The binder covered a mostly helical surface of Plasmodium 4a-hydroxytetrahydrobiopterin dehydratase, where the enzyme's N-terminal segment, with several hydrophobic side chains, lay beside a helix rich in charged residues. The starting design, an 89-residue minibinder, met this surface with its first and fourth helices.

Target sequence: MIIFDKNKINTLIPLWNYKIKENCYNYIERKIIFPSFSQAWKFMNEISEHNEKINHHCKYINDYNKVKIKIYTHTLKDITEKDIKLANIIDDTLKNYDHEIKKEKTINK

Starting binder: DNDNAEVAEFIFYYLSQLEKMAKNKKERKQVRKVAKKFRKIVKKGLVKKRIKKAKKYLKKLEKIAGKNGDPDIEIKLKSLLVLIDILAQ

Predicted starting complex, target first:
């Protein structure tokens, strides 16, 4: 397996955020806002079929119409080609959905 | 090996995306020609000499980005170059 660093990830899958969980693992994350809960659920269900087909899974965090997806390779505690492949599938699937790209929060008031 | 095959599949994926984003028939034809040349290289085997040749073909597509100014096209071209460099390792 090939490990991808932050620079390669930012180039290959620019809509994904490279994250570090201190002393634990590196991962990629995408936050999506859908027009409705129904669309968020439909999207997660569609991606779940791809998870099974390619035998590579991710963490879904859903709050009503918001979905956060977290992907990494558990055995290496890092990001590999399997994670990039799933990210590309998710990005391609999202082209069929109305959605907003959630920006990171500003801590200023 | 399996890692090289997966990287090659990524290169084909990004070439396909670039073809769909191309602004005109001439640019689409250029992308298709490069994809065809890369496919022949993969069939012959991914040795250093052929990978260097593949990189030269991919770099010719950089002129498409310069003319278009489209940041999405630039990202796809940069992705192809990152992938070919991984393949060369």
């Amino acid at each position: 397996m090939i490990i991808f660093d932050k620079n390669k990830i930012n180039t290959l899958i620019p809509l994904w955020n490279y994250k570090i969980k201190e002393n634990c693992y590196n991962y990629i994350e995408r936050k999506i806002i859908f027009p409705s809960f129904s669309q968020a659920w439909k999207f997660m269900n569609e991606i779940s079929e791809h998870n099974e087909k390619i035998n590579h899974h991710c963490k879904y965090i859903n709050d009503y119409n918001k979905v956060k997806i977290k992907i990494y390779t558990h055995t290496l505690k890092d990001i590999t080609e399997k994670d990039i492949k799933l990210a590309n599938i998710i990005d391609d699937t999202l082209k069929n959905y109305d959605h907003e790209i959630k920006k990171e929060k500003t801590i200023n008031k | 090996d399996n890692d090289n095959a997966e990287v090659a599949e990524f290169i084909f994926y990004y070439l396909s995306q670039l073809e769909k984003m191309a602004k005109n028939k001439k640019e689409r034809k250029q992308v298709r020609k490069v994809a065809k040349k890369f496919r022949k290289i993969v069939k012959k085997g991914l040795v250093k000499k052929r990978i260097k040749k593949a990189k030269k073909y991919l770099k010719k597509l950089e002129k498409i980005a310069g003319k278009n100014g489209d940041p999405d096209i630039e990202i796809k071209l940069k992705s192809l170059l990152v992938l070919i460099d991984i393949l060369a390792q």

All structures and binding outcomes here were computed predictions, not measurements. Each step was made on the working design, meaning the best so far, and compared with it. Target residues are labelled as such; all others are the binder's.

## Step 1: positions 3, 13 and 17

Put simply, D to S at position 3, Y to V at position 13 and Q to R at position 17 made predicted binding far weaker. In helix 1, D3 had touched target M1 and I2, while Y13 and Q17 had hydrogen-bonded to target D92 and K95, respectively. The variant could not be placed reliably, leaving the cause open, and the starting design stayed.

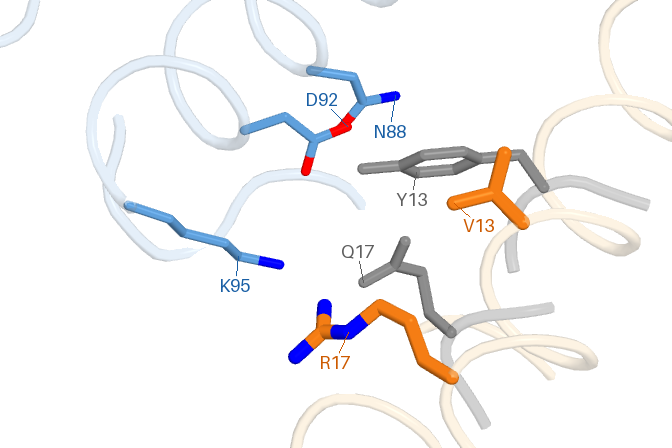
Q to R at position 17 and Y to V at position 13, overlaid on the earlier pose near target N88, D92 and K95, with old side chains gray, new ones orange and target residues blue. Each close-up shows one of several predicted models, with close polar atoms joined by dashes; the text goes by what most predictions agree on, which may be fewer bonds.

## Step 2: positions 7, 14 and 78

Introducing V to Y at position 7, Y to S at position 14 and K to Y at position 78 sharply lowered predicted binding. Y14 had rested against target L12 and hydrogen-bonded to its backbone, K78 had touched target T11, and V7 had grazed target I2. No dependable complex emerged; the bulky new tyrosines may have been hard to accommodate.

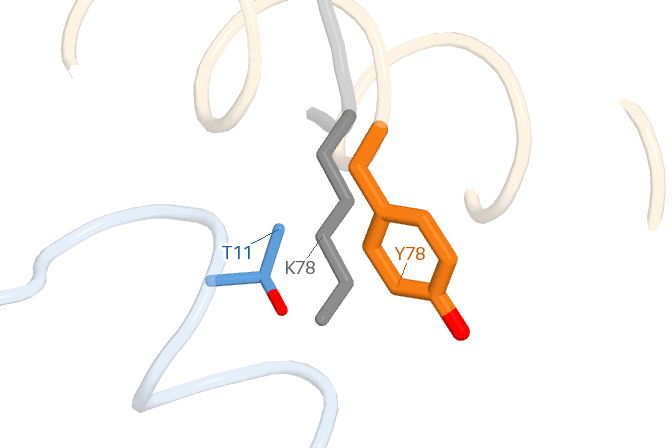
K to Y at position 78, overlaid on the earlier pose beside target T11.

## Step 3: positions 3 and 71

The form with D to S at position 3 and P to K at position 71 performed far worse than the working design in the prediction. Serine removed a negative charge near target E81, and P71 had made no lasting target contact. Neither fact explained the loss, and the variant's placement was uncertain.

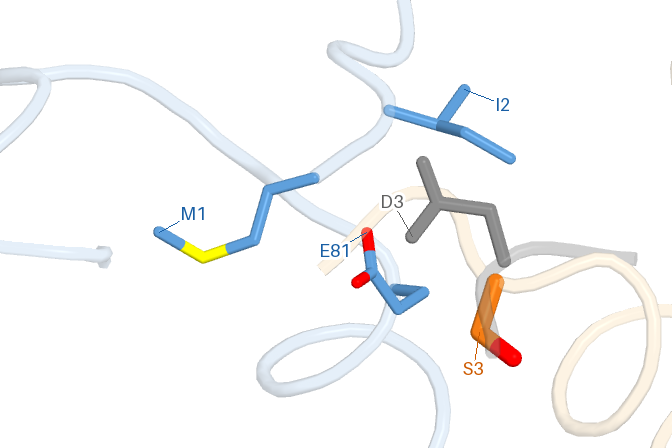
D to S at position 3, overlaid on the earlier pose near target M1, I2 and E81.

## Step 4: positions 14 and 17

Honestly, the mutant with Y to H at position 14 and Q to R at position 17 looked like a big setback for predicted binding. Both substitutions replaced hydrogen-bonding residues, whose partners had been target L12 and K95. Without a trustworthy complex, their effects could not be separated.

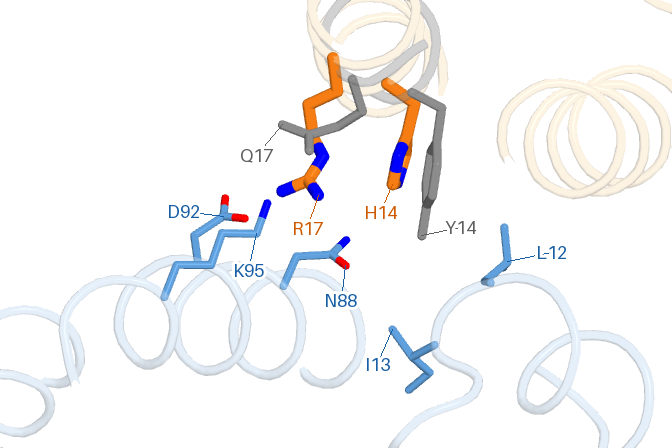
Y to H at position 14 and Q to R at position 17, overlaid on the earlier pose near target L12, N88, D92 and K95.

## Step 5: positions 3, 10 and 13

Against the target, D to S at position 3, F to I at position 10 and Y to V at position 13 made for a better predicted binder, which became the working design. S3 kept the hydrogen bond to the backbone of target M1 and added one to target E81, replacing a like-charge encounter. I10 rested on target I84 alone, where phenylalanine had also reached target E81 and K85, and V13 gave up tyrosine's contacts with target N88 and D92.

Nearby, E6 gained a salt bridge to target K85 and Y14 settled against target N88, while Q17 lost its bond to target K95. Step 1 had also contained S3 and V13, hinting that I10 mattered, although position 17 differed too.

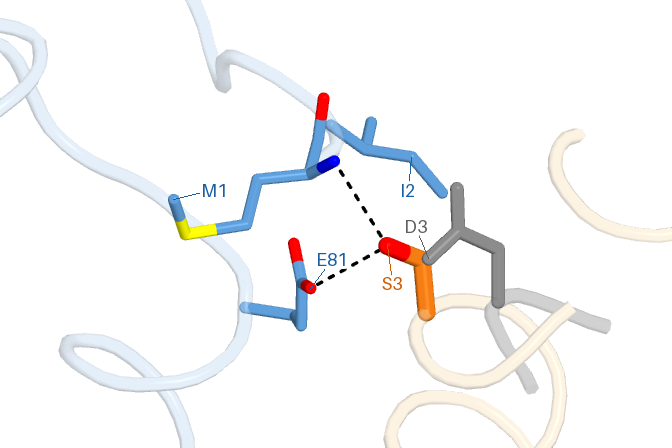
D to S at position 3, with target M1, I2 and E81.

## Step 6: positions 10, 14 and 79

With I to F at position 10, Y to L at position 14 and S to Q at position 79, the binder was predicted to stick far less tightly. F10 spread across target I84, K85 and N88, and Q79 hydrogen-bonded to target L12 and N88. However, L14 lost tyrosine's hydrogen bonds to target L12 and N88, and S3 lost its contacts with target I2 and E81. The larger residues at 10 and 79 may have shifted the binder unfavorably.

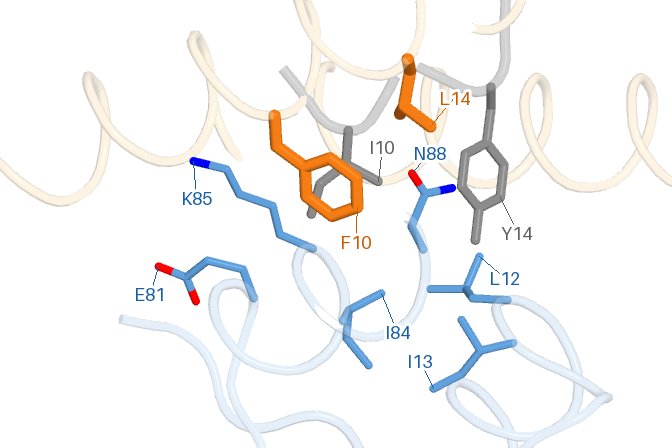
I to F at position 10 and Y to L at position 14, with target L12, I84, K85 and N88.

## Step 7: positions 9, 17 and 23

Introducing E to D at position 9, Q to R at position 17 and K to A at position 23 raised predicted binding, and all three were kept. Q17 had only brushed target N88 and D92; the longer, positive arginine hydrogen-bonded to the former and formed a salt bridge with the latter, despite lying near target K95. D9 preserved a salt bridge to target K85, and loop position 23 stayed off the interface. R17 seemed the likeliest contributor, though steps 1 and 4 suggested that any benefit depended on its neighbors.

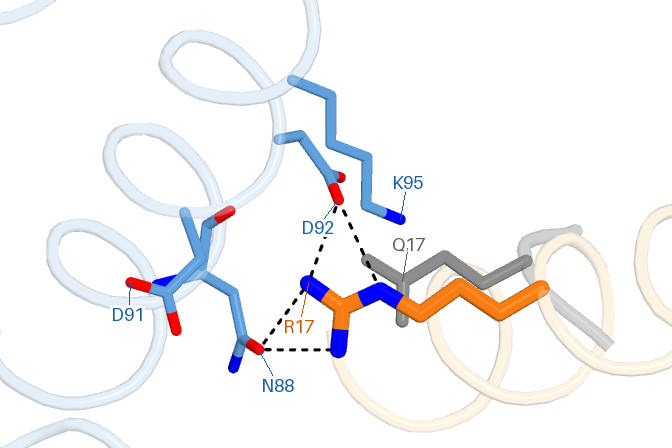
Q to R at position 17, with target N88, D91, D92 and K95.

## Step 8: positions 14 and 51

The form with Y to H at position 14 and I to V at position 51 was predicted to outperform the working design, and replaced it. H14 still lay against target N88 but gave up tyrosine's hydrogen bonds, while position 51, in helix 3, made no stable target contact. R17 lost its bonds to target N88, settled onto target D92 and no longer sat close to target K95, against which D72 now packed. That rearrangement may have eased charge repulsion. Histidine was no general fix, as step 4 had shown.

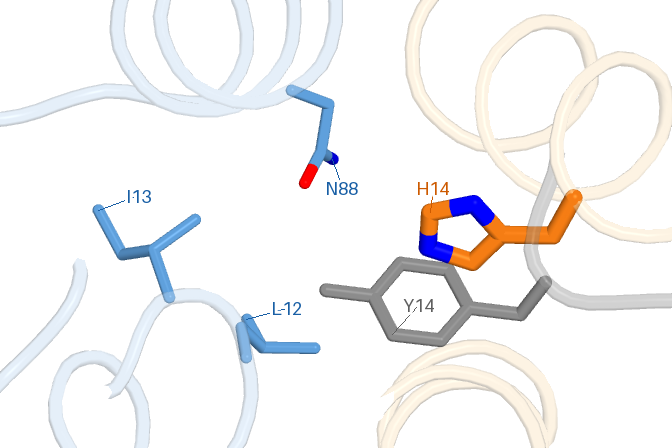
Y to H at position 14, with target L12, I13 and N88.

## Step 9: positions 38, 65 and 68

Honestly, the mutant with F to L at position 38, A to V at position 65 and N to Q at position 68 looked like a wash in the prediction. These sites in helices 2 and 3 lay outside the interface before and after. V82 lost contact with target K8 at no evident cost, and the working design stayed.

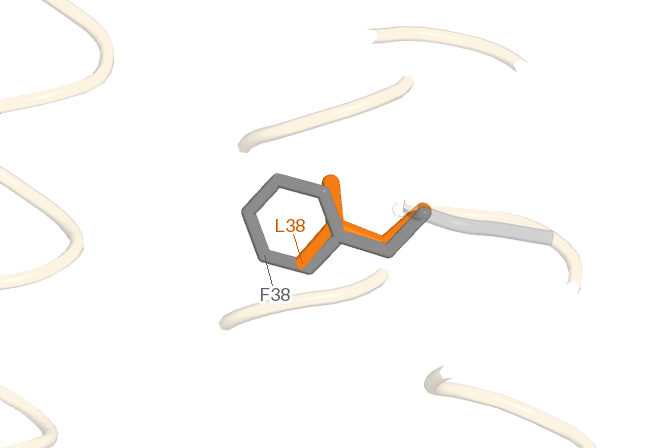
F to L at position 38, with no target residue close enough to draw.

## Step 10: positions 68 and 71

Against the target, N to Q at position 68 and P to K at position 71 made for essentially unchanged predicted binding, and neither was kept. Neither site engaged the target in either form. K71 thus appeared tolerable here, leaving step 3 unexplained.

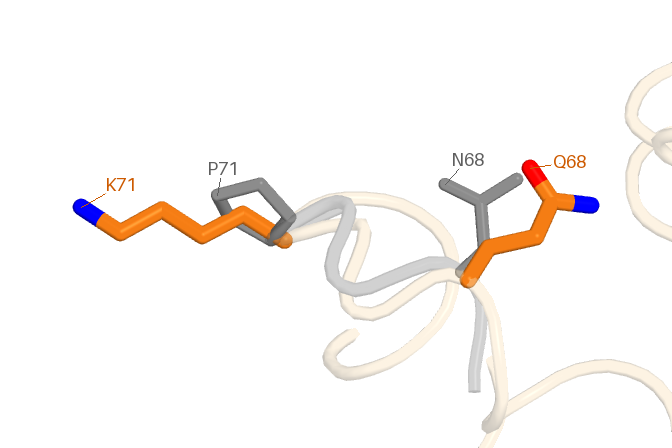
N to Q at position 68 and P to K at position 71, with no target residue in drawing range.

## Step 11: positions 3, 10 and 79

Put simply, S to L at position 3, I to L at position 10 and S to W at position 79 made predicted binding much weaker, with no settled binding mode. S3 had hydrogen-bonded to target E81, S79 to the backbone of target L12, and I10 had covered target I84 and K85. Trading small polar side chains for bulky hydrophobic ones plausibly cost both hydrogen bonding and fit.

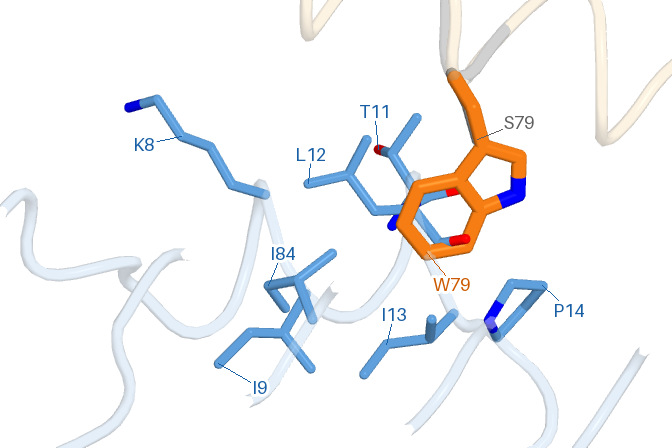
S to W at position 79, overlaid on the earlier pose near target T11, L12, P14 and I84.

## Step 12: positions 17 and 75

Introducing R to L at position 17 and I to R at position 75 greatly lowered predicted binding. Leucine could not keep the salt bridge to target D92, and arginine put a charge where I75 had leaned on target P14. Either might explain why no reliable complex formed.

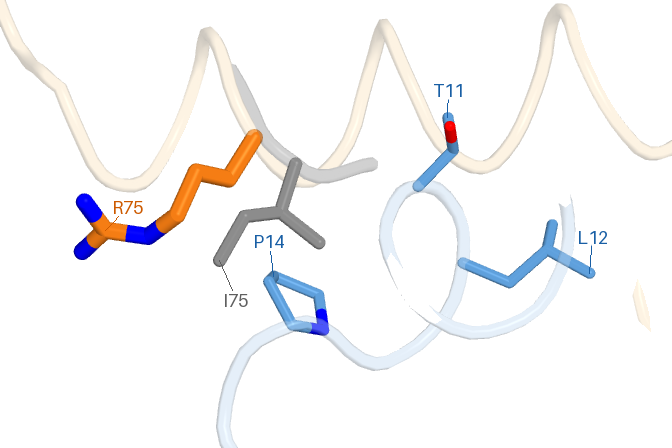
I to R at position 75, overlaid on the earlier pose near target T11, L12 and P14.

## Step 13: positions 3 and 82

The form with S to M at position 3 and V to E at position 82 performed far worse in the prediction, and its placement was unclear. Methionine lacked serine's hydroxyl for bonding to target E81. V82 had nestled among target K8, T11 and L12, where a partly buried carboxylate would probably be costly despite the nearby lysine.

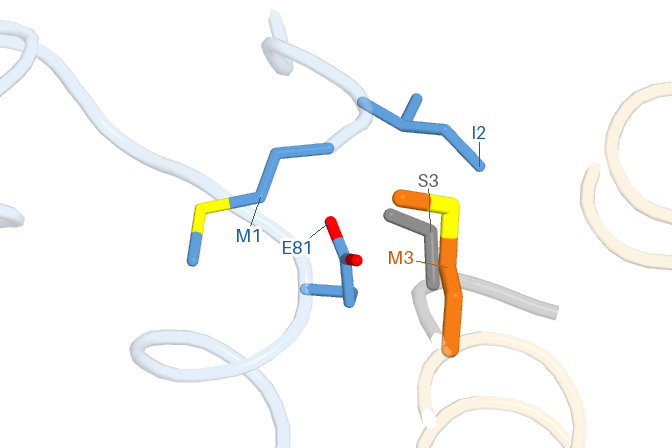
S to M at position 3, with target M1, I2 and E81.

## Step 14: positions 10, 14 and 71

The mutant with I to F at position 10, H to F at position 14 and P to K at position 71 looked like a major loss of predicted affinity. It found no convincing pose. Phenylalanine may have crowded the site on target I84 and K85 or suited polar target N88 less well than histidine had.

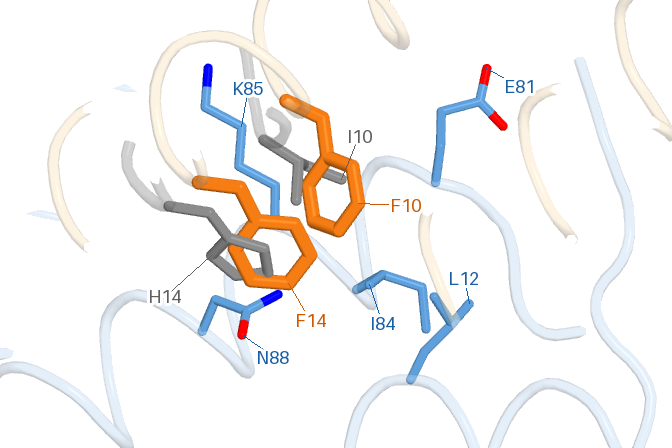
I to F at position 10 and H to F at position 14, with target L12, I84, K85 and N88.

## Step 15: positions 6, 10 and 78

Against the target, E to P at position 6, I to F at position 10 and K to D at position 78 made for a far worse predicted binder, with no secure placement. Proline removed the charge that had paired with target K85 and may have distorted helix 1. K78 had only grazed target T11. F10 again accompanied a loss, but was not tested alone.

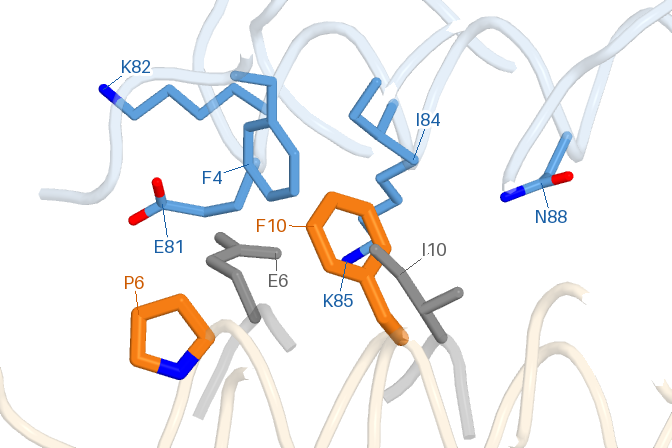
I to F at position 10 and E to P at position 6, with target E81, K82, I84 and K85.

## Step 16: positions 9, 17 and 72

With D to G at position 9, R to M at position 17 and D to S at position 72, the binder was expected to stick much less tightly. The salt bridges from these positions to target K85, D92 and K95, respectively, all disappeared. M17 still lay against target D92, suggesting that packing could not substitute for charge pairing, although glycine may also have weakened the helix.

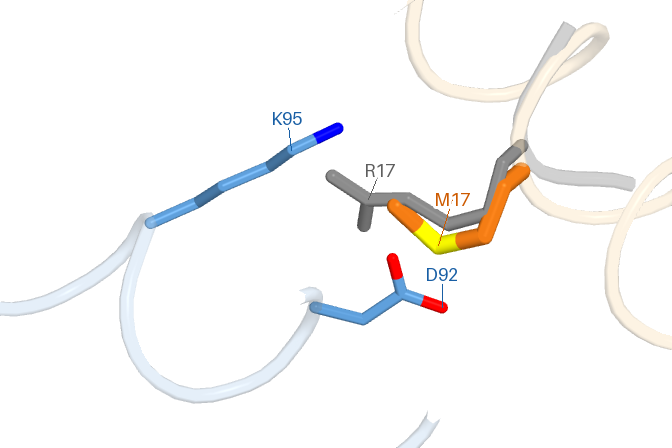
R to M at position 17, with target D92 and K95.

## Step 17: positions 13, 76 and 83

Introducing V to T at position 13, K to R at position 76 and L to F at position 83 lowered predicted binding steeply. T13 stayed clear of the target, while R76 kept the salt bridge to target D92 but approached the like charge of target K95. F83 reached target F4 as well as target L12, yet I10, H14 and S79 lost their packing against target I84, N88 and L12, respectively. The ring may have levered the helices out of position.

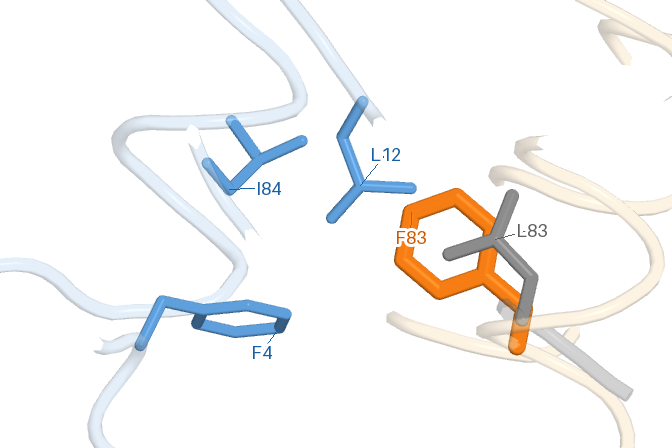
L to F at position 83, with target F4, L12 and I84.

## Step 18: positions 78, 79 and 86

The form with K to N at position 78, S to V at position 79 and I to D at position 86 was predicted to fall far below the working design. Its pose was unreliable. Aspartate brought a charge to where I86 had covered target F4 and K8, and valine removed the hydroxyl beside target L12. Both seemed likelier causes than changing the peripheral K78.

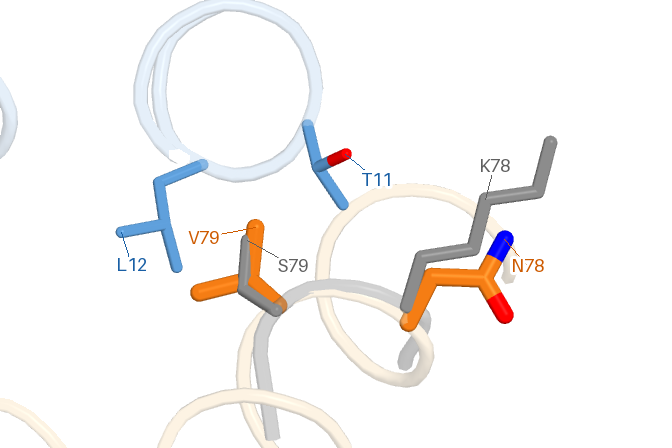
S to V at position 79 and K to N at position 78, overlaid on the earlier pose near target T11 and L12.

## Step 19: positions 75 and 79

Honestly, the mutant with I to R at position 75 and S to N at position 79 looked much worse for predicted binding, and gave no credible complex. As in step 12, arginine replaced a hydrophobic contact with target P14. Asparagine was still polar but may have been too large beside the backbone of target L12.

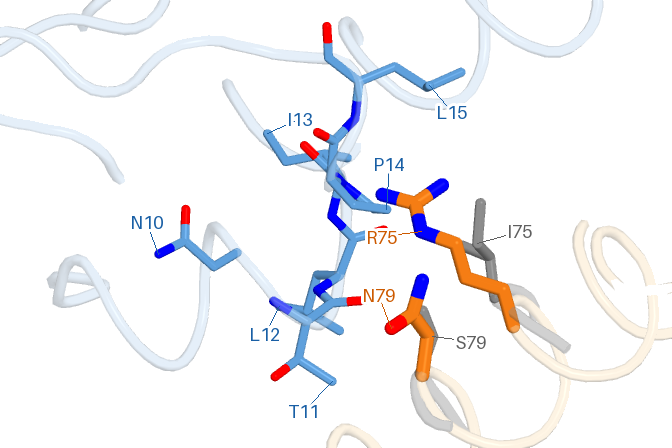
I to R at position 75 and S to N at position 79, overlaid on the earlier pose near target T11, L12 and P14.

## What this target wanted

The best design came from step 8 and was predicted to bind far better than the start. It carried S3, I10 and V13 from step 5, D9, R17 and A23 from step 7, and H14 and V51 from step 8.

Final binder: DNSNAEVADIIFVHLSRLEKMAANKKERKQVRKVAKKFRKIVKKGLVKKRVKKAKKYLKKLEKIAGKNGDPDIEIKLKSLLVLIDILAQ

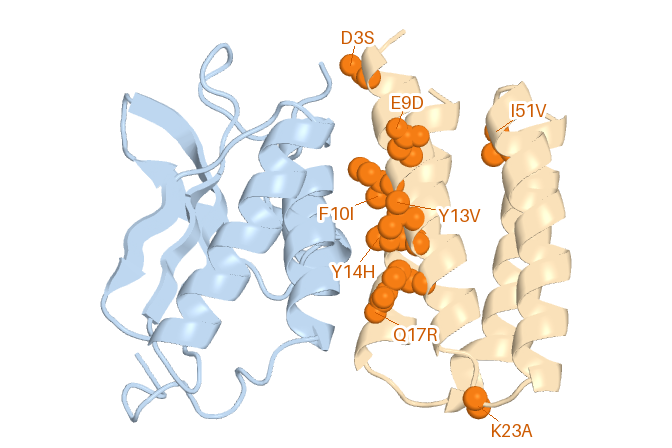
The final complex, with the target pale blue, the binder pale orange and side chains that differ from the start as orange spheres.

Along the target's charged helix, the predictions favored complementary charges: E6 and D9 for target K85, R17 and K76 for target D92, and D72 for target K95. They also favored a small hydrogen-bonding residue at position 3 near target M1 and E81, isoleucine at 10 over target I84, and, in that setting, histidine at 14 against target N88. Along the target's N-terminal segment, they favored aliphatic side chains on helix 4, with I75 on target P14, V82 and L83 on target L12, and I86 on target F4 and K8, plus a small serine at 79 to bond with the target's backbone.

The predictions argued against removing the salt bridges, putting charges at 75, 82 or 86, enlarging the serines at 3 or 79, and placing phenylalanine at 10 or 83. Because every step combined substitutions, each of these single-position preferences remained an inference.